Substitutions in a nanobody designed against a cupin type-2 domain-containing protein

The target is a cupin type-2 domain-containing protein from Pseudomonadota.

Target sequence: MKITRNGTASKAGPADYFTGTVRIDGPFSAEAPARAAGATVTFEPGARTNWHTHPLGQTLIVTQGVGWTQCEGGPKAEIRAGDIVWCPCQRRHWHGATATTAMTHIAVAEVLDGTAVTWMEPVADEDYLADLSD

Starting nanobody sequence: DVQLVESGGGLVQAGGSLRLSCAASGFTVESDYMYWGRQAPGKGREWVSGIPPKSGPTAYASSVKGRFTISRDNAKNTLYLQMNNLKPEDTALYYCARVKLGGRGLRYWGQGTQVTVSS

Structure prediction before any mutation:
């Protein structure tokens, strides 16, 4: 049994993949033949991922705060602590905090042929600040 | 003054090829994330392919992967999209776009160049 303790050391989210201030904690990866990997990611207000895809999808488990997410072609949606979010395979998407409220989620994705994520362009303010659906 | 000017569009038969160019001024194409998008009549904008600053990996929409190749020539400050094995569903206004790294998240794009693929 392997226990990964949270709260020991944080890494900054790389500016190549994130806008704003992001912290990454508790990275984990399964041993073969399992292929799940992930981390806890904390977004300060205004912070978000670049657009990206996952070959085998991504699960987000929101643990604190309020955030936003969007699949390409769909509306921006709000996500809250307690929510579980499924990001479909190969679908371009992003997620992050709201403009005023921090958000923390656990992210889980699966590695396929050495790749769990393909990072793309930063999310422009036009998309980030768009109105929510409804 | 940031400007992006696309060229190289036209009418082509299915199975054909075109090379699109995006001449940039007011910034260096190597320094920012650049991408090609397209918009078919009556449809929303679709992301096609992107290239990160410097030497990072290129990315492609699944609908064009294996057929399209994005590149840039830093000496000419120009972005390219090589389009092979064109299909009627590739018919669209093609535009290049810039998103500045580390800045506000402003996105810039050109006026576009029309690509029409006849069956």

All structures and binding outcomes described here are computed predictions, and none has been measured.

The first variant changes the binder's CDR3 loop, with L to N at position 101 and R to F at position 104. Computationally, it binds very unfavorably compared with the starting design. Originally, binder L101 rests against target P122 and binder R104 forms a salt bridge with target D125. The variant cannot be placed reliably on the target, and the effects of its substitutions cannot be separated. The starting sequence remains the working design.

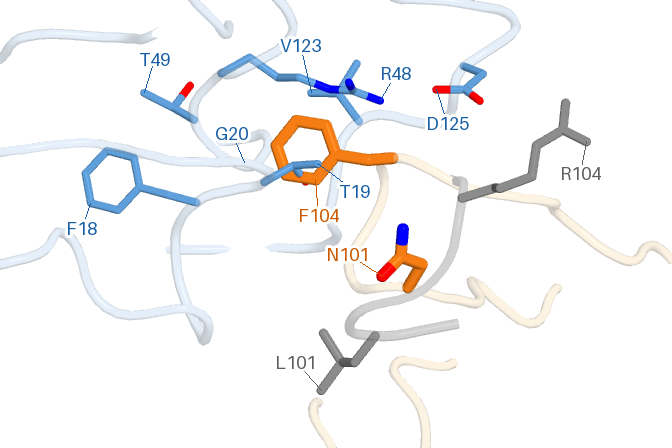
L to N at position 101 and R to F at position 104, laid onto the earlier pose near target T19, R48 and D125, with old side chains gray, new ones orange and target residues blue. Each close-up shows one of several predicted models, with close polar atoms joined by dashes; some don't hold up in repeat predictions, and the text doesn't count them.

Y to D at position 35, in CDR1, leaves the nanobody a much weaker predicted binder. Binder Y35 lies against target E121, whereas the variant has no dependable binding geometry. Aspartate removes the aromatic surface and brings a negative charge near a glutamate, and either change could account for the loss. Y35 is retained.

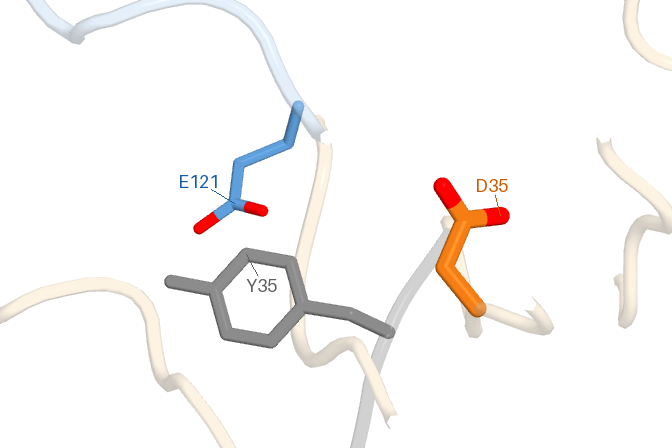
Y to D at binder position 35, shown with target E121.

For predicted binding to the target, R to Q at position 107 in CDR3 is very harmful. Binder R107 contacts target A124 and forms salt bridges with target E126 and D127. With glutamine, the placement of the binder becomes uncertain. Glutamine is polar but neutral, which suggests that this acidic helical segment favors a positive charge. The arginine stays.

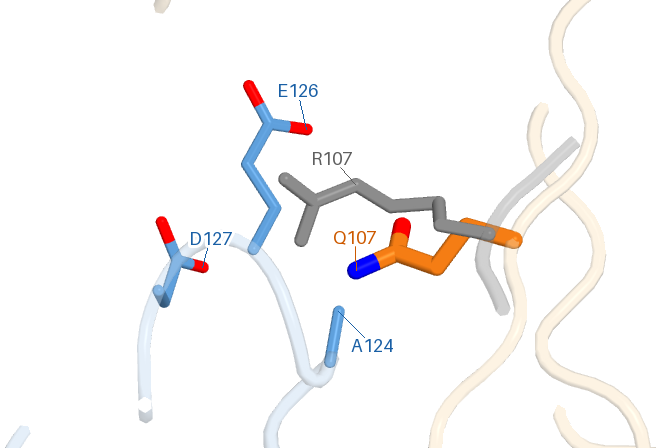
R to Q at binder position 107, shown with target A124, E126 and D127.

For the variant with R to N at position 104, the modelled strength of binding persists at about the same level. The salt bridge to target D125 gives way to a glancing contact, so it apparently contributes little, in contrast to the interactions of binder R107. The working design is unchanged.

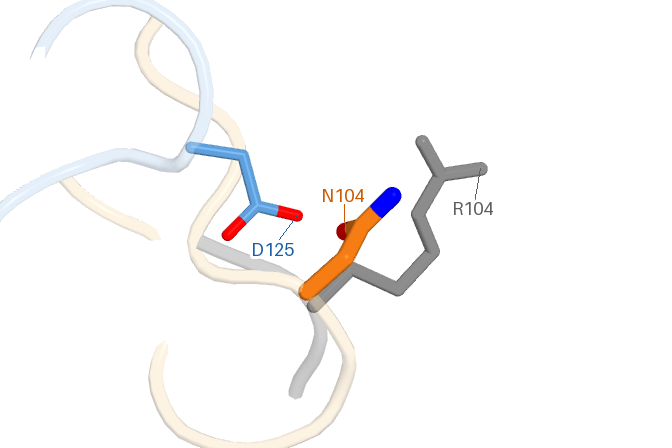
R to N at binder position 104, shown with target D125.

Swapping L to K at position 101 is expected to make the nanobody a stronger binder. Leucine makes a nonpolar contact with target P122, while lysine reaches target D16 and forms a salt bridge. A long, flexible side chain with a charged tip seems to suit this loop of the target. K101 enters the working design.

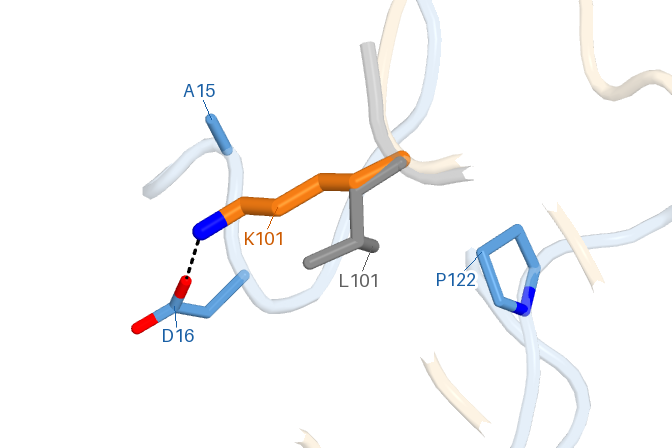
L to K at binder position 101, shown with target A15, D16 and P122.

The next variant combines Y to E at position 33 in CDR1 with G to L at position 105 in CDR3. Its computed binding is far less favorable than that of the working design. Binder Y33 normally covers target M120, E121 and P122, and binder G105 shares a backbone hydrogen bond with target D125. No trustworthy arrangement emerges for the variant. Repulsion from target E121 is plausible, but the leucine may also contribute. Neither substitution is kept.

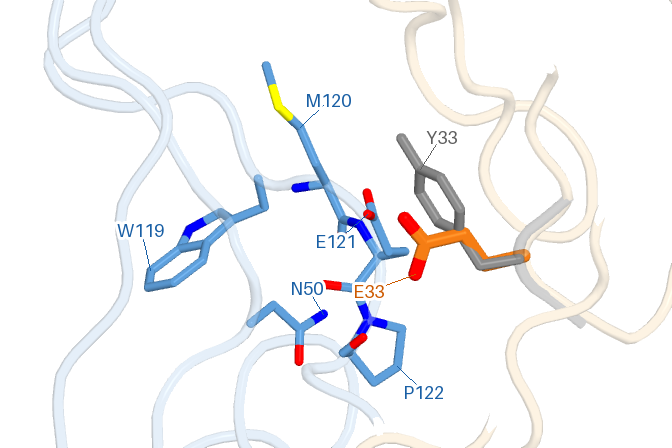
Y to E at binder position 33, laid onto the earlier pose near target M120, E121 and P122.

Y to A at position 35, together with K to G at position 101, leaves a far weaker binder in the prediction. These substitutions remove the ring that meets target E121 and the amine that pairs with target D16, and the binder's position is no longer well defined. Either loss could dominate, and the variant is set aside.

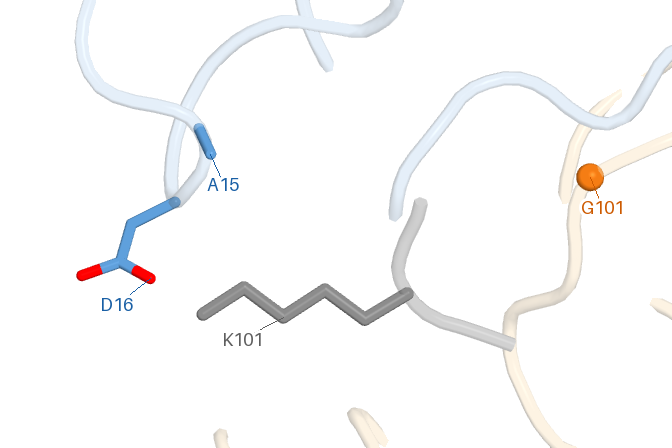
K to G at binder position 101, laid onto the earlier pose near target A15 and D16.

For modelled binding, G to P at position 103 in CDR3 is beneficial. Glycine and proline both only graze target T19, so the contacts do not explain the gain. Proline restricts backbone motion and may influence the shape of the loop. P103 is carried forward.

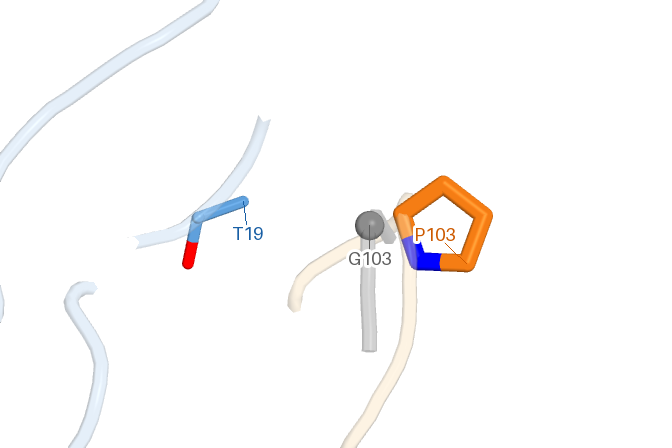
G to P at binder position 103, shown with target T19.

With G to S at position 105, the predicted strength of binding grows. Serine keeps the backbone-to-backbone hydrogen bond with target D125, and its backbone makes a further bond to that residue. Binder K101 also exchanges its salt bridge to target D16 for hydrogen bonds to the backbone of target A15 and F18 and contact with target P122. Binder A59 and R107 lose touch with target M120 and A124, respectively. The gain may reflect a resettling of CDR3, since the new bond at position 105 does not involve the serine hydroxyl. S105 joins the working design.

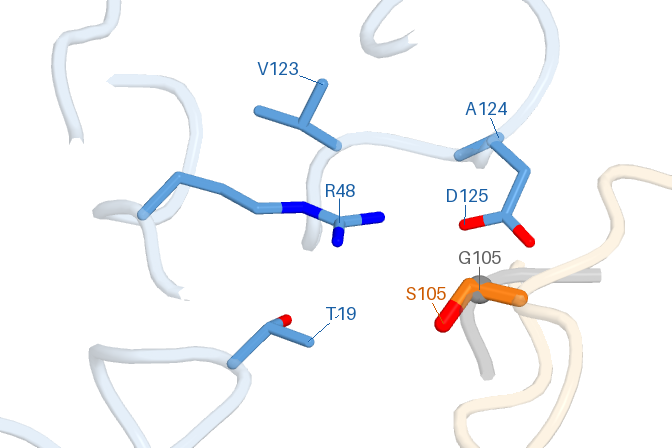
G to S at binder position 105, shown with target T19, A124 and D125.

Changing Y to D at position 33 is expected to leave a much weaker binder. The tyrosine spans target M120, E121 and P122, and with aspartate no reliable complex is predicted. Here an acidic residue at position 33 is tested alone, and the likely costs are lost packing and repulsion from target E121. Y33 is retained.

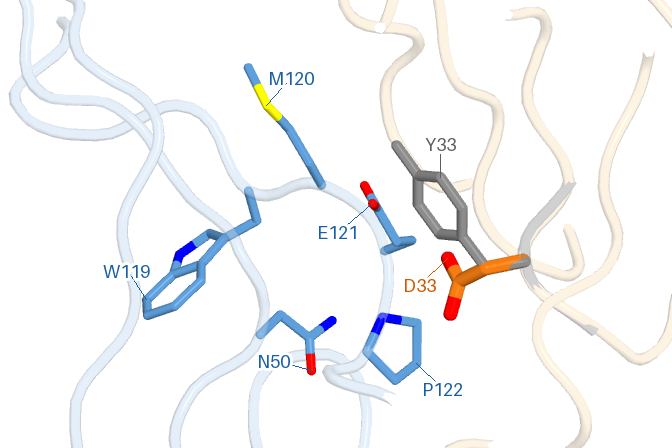
Y to D at binder position 33, laid onto the earlier pose near target M120, E121 and P122.

Computationally, the variant carrying S to H at position 105 binds comparably to the working design. Histidine preserves the backbone hydrogen bonds to target D125, adds a hydrogen bond to target T19, and lies against target T19 and A124. The site evidently accommodates a larger residue, but the added contacts bring no clear benefit. S105 stays.

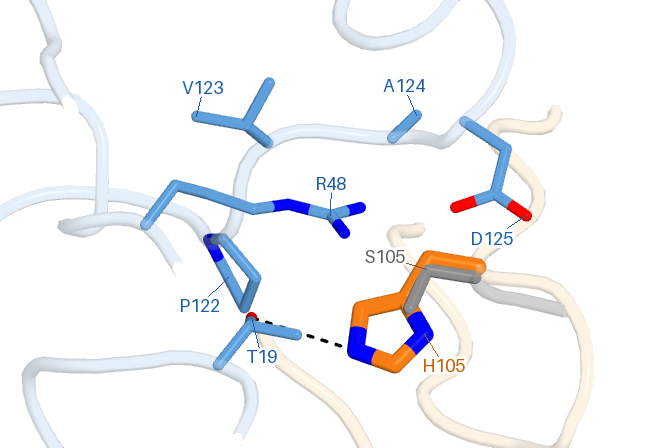
S to H at binder position 105, shown with target T19, A124 and D125.

K to W at position 101 leaves the nanobody a far weaker predicted binder. Lysine donates hydrogen bonds to the backbone of target A15 and F18 while running alongside target T19 and P122. Tryptophan merely leans on A15, probably because its rigid ring cannot reproduce the reach and bonding of the lysine amine. The substitution is not adopted.

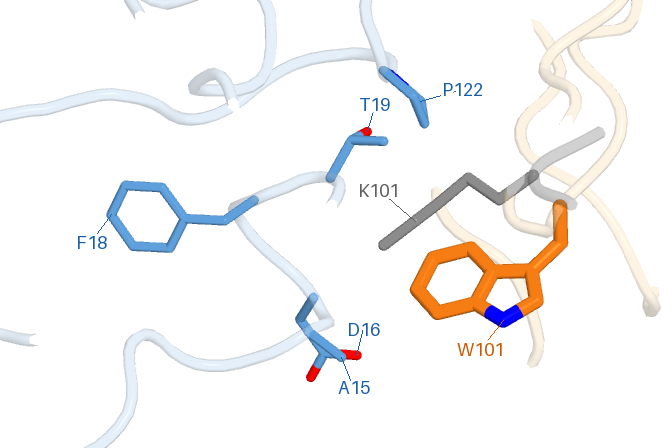
K to W at binder position 101, shown with target A15, F18, T19 and P122.

Another variant pairs Y to K at position 35 with V to M at position 99 in CDR3. For computed binding, the combination is very harmful. Binder K35 forms a salt bridge with target E121, and binder M99 still contacts E121 but loses the valine's contact with target P122. Elsewhere, binder A59 meets target M120, and binder S105 loses its bond to the backbone of target D125. The new charge pair apparently does not offset these losses, although neither substitution can be blamed alone. Both are dropped.

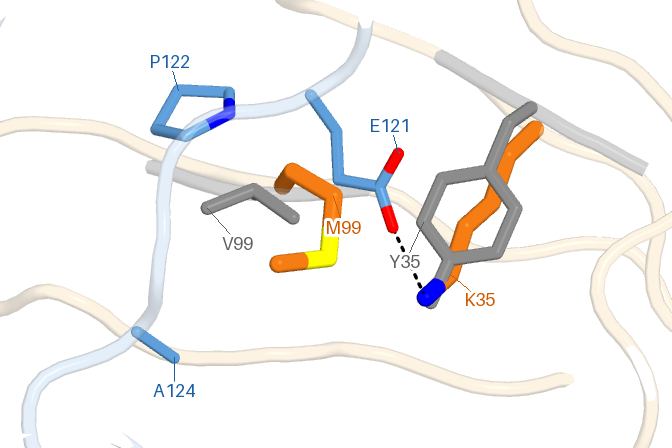
Y to K at binder position 35 and V to M at position 99, shown with target E121, P122 and A124.

For S to P at position 31, in CDR1, the predicted strength of binding is essentially unchanged. Neither residue makes lasting contact with the target. Binder V99 and R107 gain contact with target A124, while binder Y33 loses target P122 and V99 loses target E121, changes that may roughly cancel. The working design keeps S31.

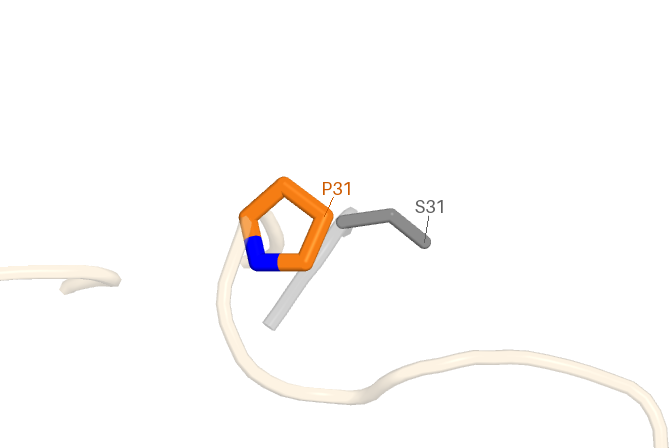
S to P at binder position 31, with no target residue close enough to be drawn.

Introducing P to A at position 103 with S to V at position 105 is expected to give a stronger binder. Proline only brushes target D125 at this stage, and alanine has no persistent contact. Valine keeps the backbone bonds to D125 and settles against target A124, which binder R107 now also touches. Nonpolar packing around A124 is a plausible source of the gain, but a change in loop shape from the alanine may contribute. Both substitutions are carried forward.

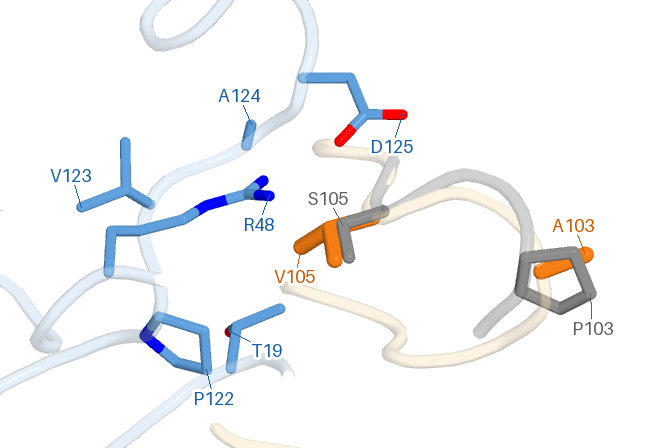
P to A at binder position 103 and S to V at position 105, shown with target T19, A124 and D125.

Computationally, the variant with V to K at position 105 binds unfavorably compared with the working design. Lysine maintains the interactions with target A124 and D125 and extends to target T19 and P122. However, binder K101 loses its hydrogen bonds to target A15 and F18 and its contact with T19. The lysines may crowd or repel each other. V105 is retained.

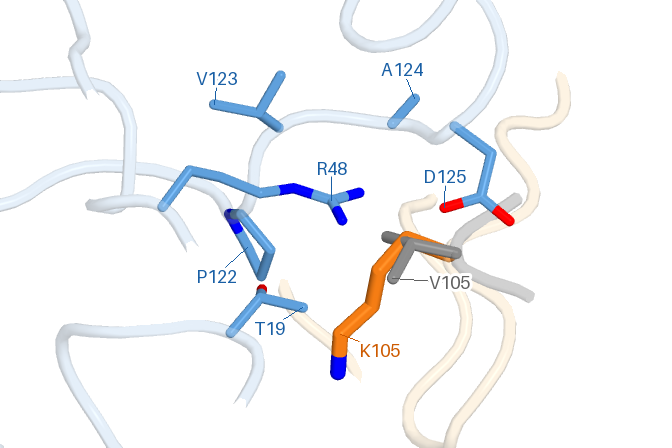
V to K at binder position 105, shown with target T19, P122, A124 and D125.

R to G at position 107 leaves a much weaker binder in the model. Glycine replaces neither the salt bridges to target E126 and D127 nor the contact with target A124, and the binder shifts on the target. Binder K101 loses its hold on target F18 and T19, and binder V105 loses a backbone hydrogen bond to target D125. As with glutamine, the result suggests that R107 anchors the loop, and the arginine stays.

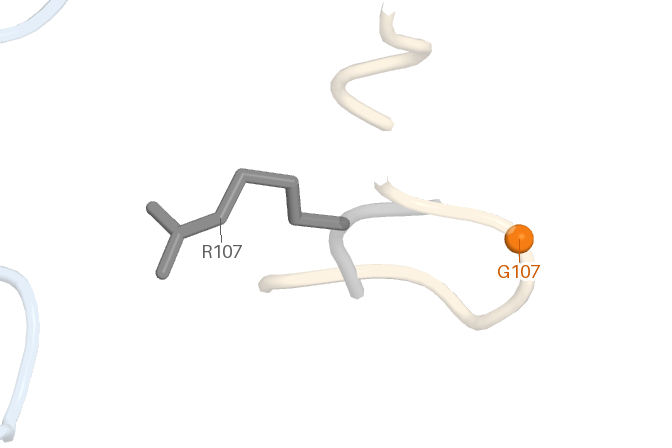
R to G at binder position 107, with the old binder laid onto the new pose and no target residue close enough to be drawn.

For predicted binding, K to N at position 101 combined with V to S at position 105 is harmful. Asparagine makes no sustained contact in place of the lysine's interactions with target A15, F18, T19 and P122. Serine, like valine, touches target A124 and bonds to target D125 through its backbone. The contacts point toward position 101, although this variant does not isolate it. Neither substitution is kept.

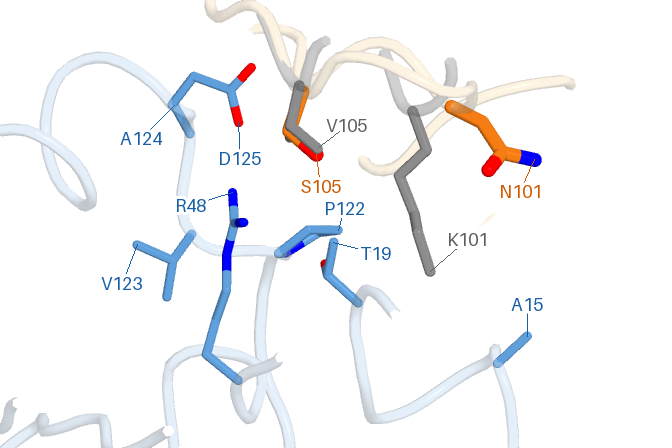
K to N at binder position 101 and V to S at position 105, shown with target A15, T19, P122, A124 and D125.

The best design overall differs from the start by L to K at position 101, G to A at position 103 and G to V at position 105. It is predicted to bind far better than the starting design, and its interface is modelled with confidence.

Final nanobody sequence: DVQLVESGGGLVQAGGSLRLSCAASGFTVESDYMYWGRQAPGKGREWVSGIPPKSGPTAYASSVKGRFTISRDNAKNTLYLQMNNLKPEDTALYYCARVKKGARVLRYWGQGTQVTVSS

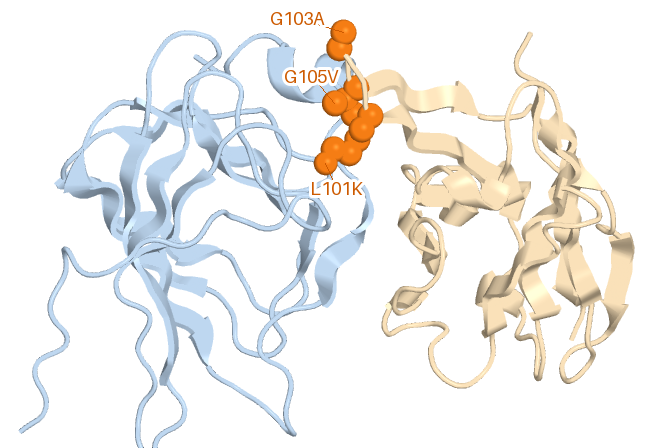
The whole final complex, with the target pale blue, the binder pale orange and the side chains that differ from the start as orange spheres.

The predictions favor a binder that follows the target from M120 to D127 while also engaging its loop at A15 to T19. Over target M120, E121 and P122, they favor aromatic and compact nonpolar side chains, supplied by binder Y33, Y35 and V99. Binder framework residue W47, which is not varied, contacts target R92 and M120 and hydrogen bonds to target E121. In CDR3, the predictions favor arginine at position 107, facing target E126 and D127, and lysine at position 101, reaching the backbone of target A15 and F18. Binder position 105 holds target D125 through its backbone, and valine there, paired with alanine at position 103, gives the best result. Binder positions 31 and 104 tolerate proline and asparagine, respectively.

The predictions disfavor acidic residues at binder positions 33 and 35, loss of the positive side chain at position 107, a bulky ring in place of K101, and a second lysine at position 105. They also indicate that an added contact or salt bridge is not sufficient for a gain, particularly when existing hydrogen bonds to the target's backbone are lost.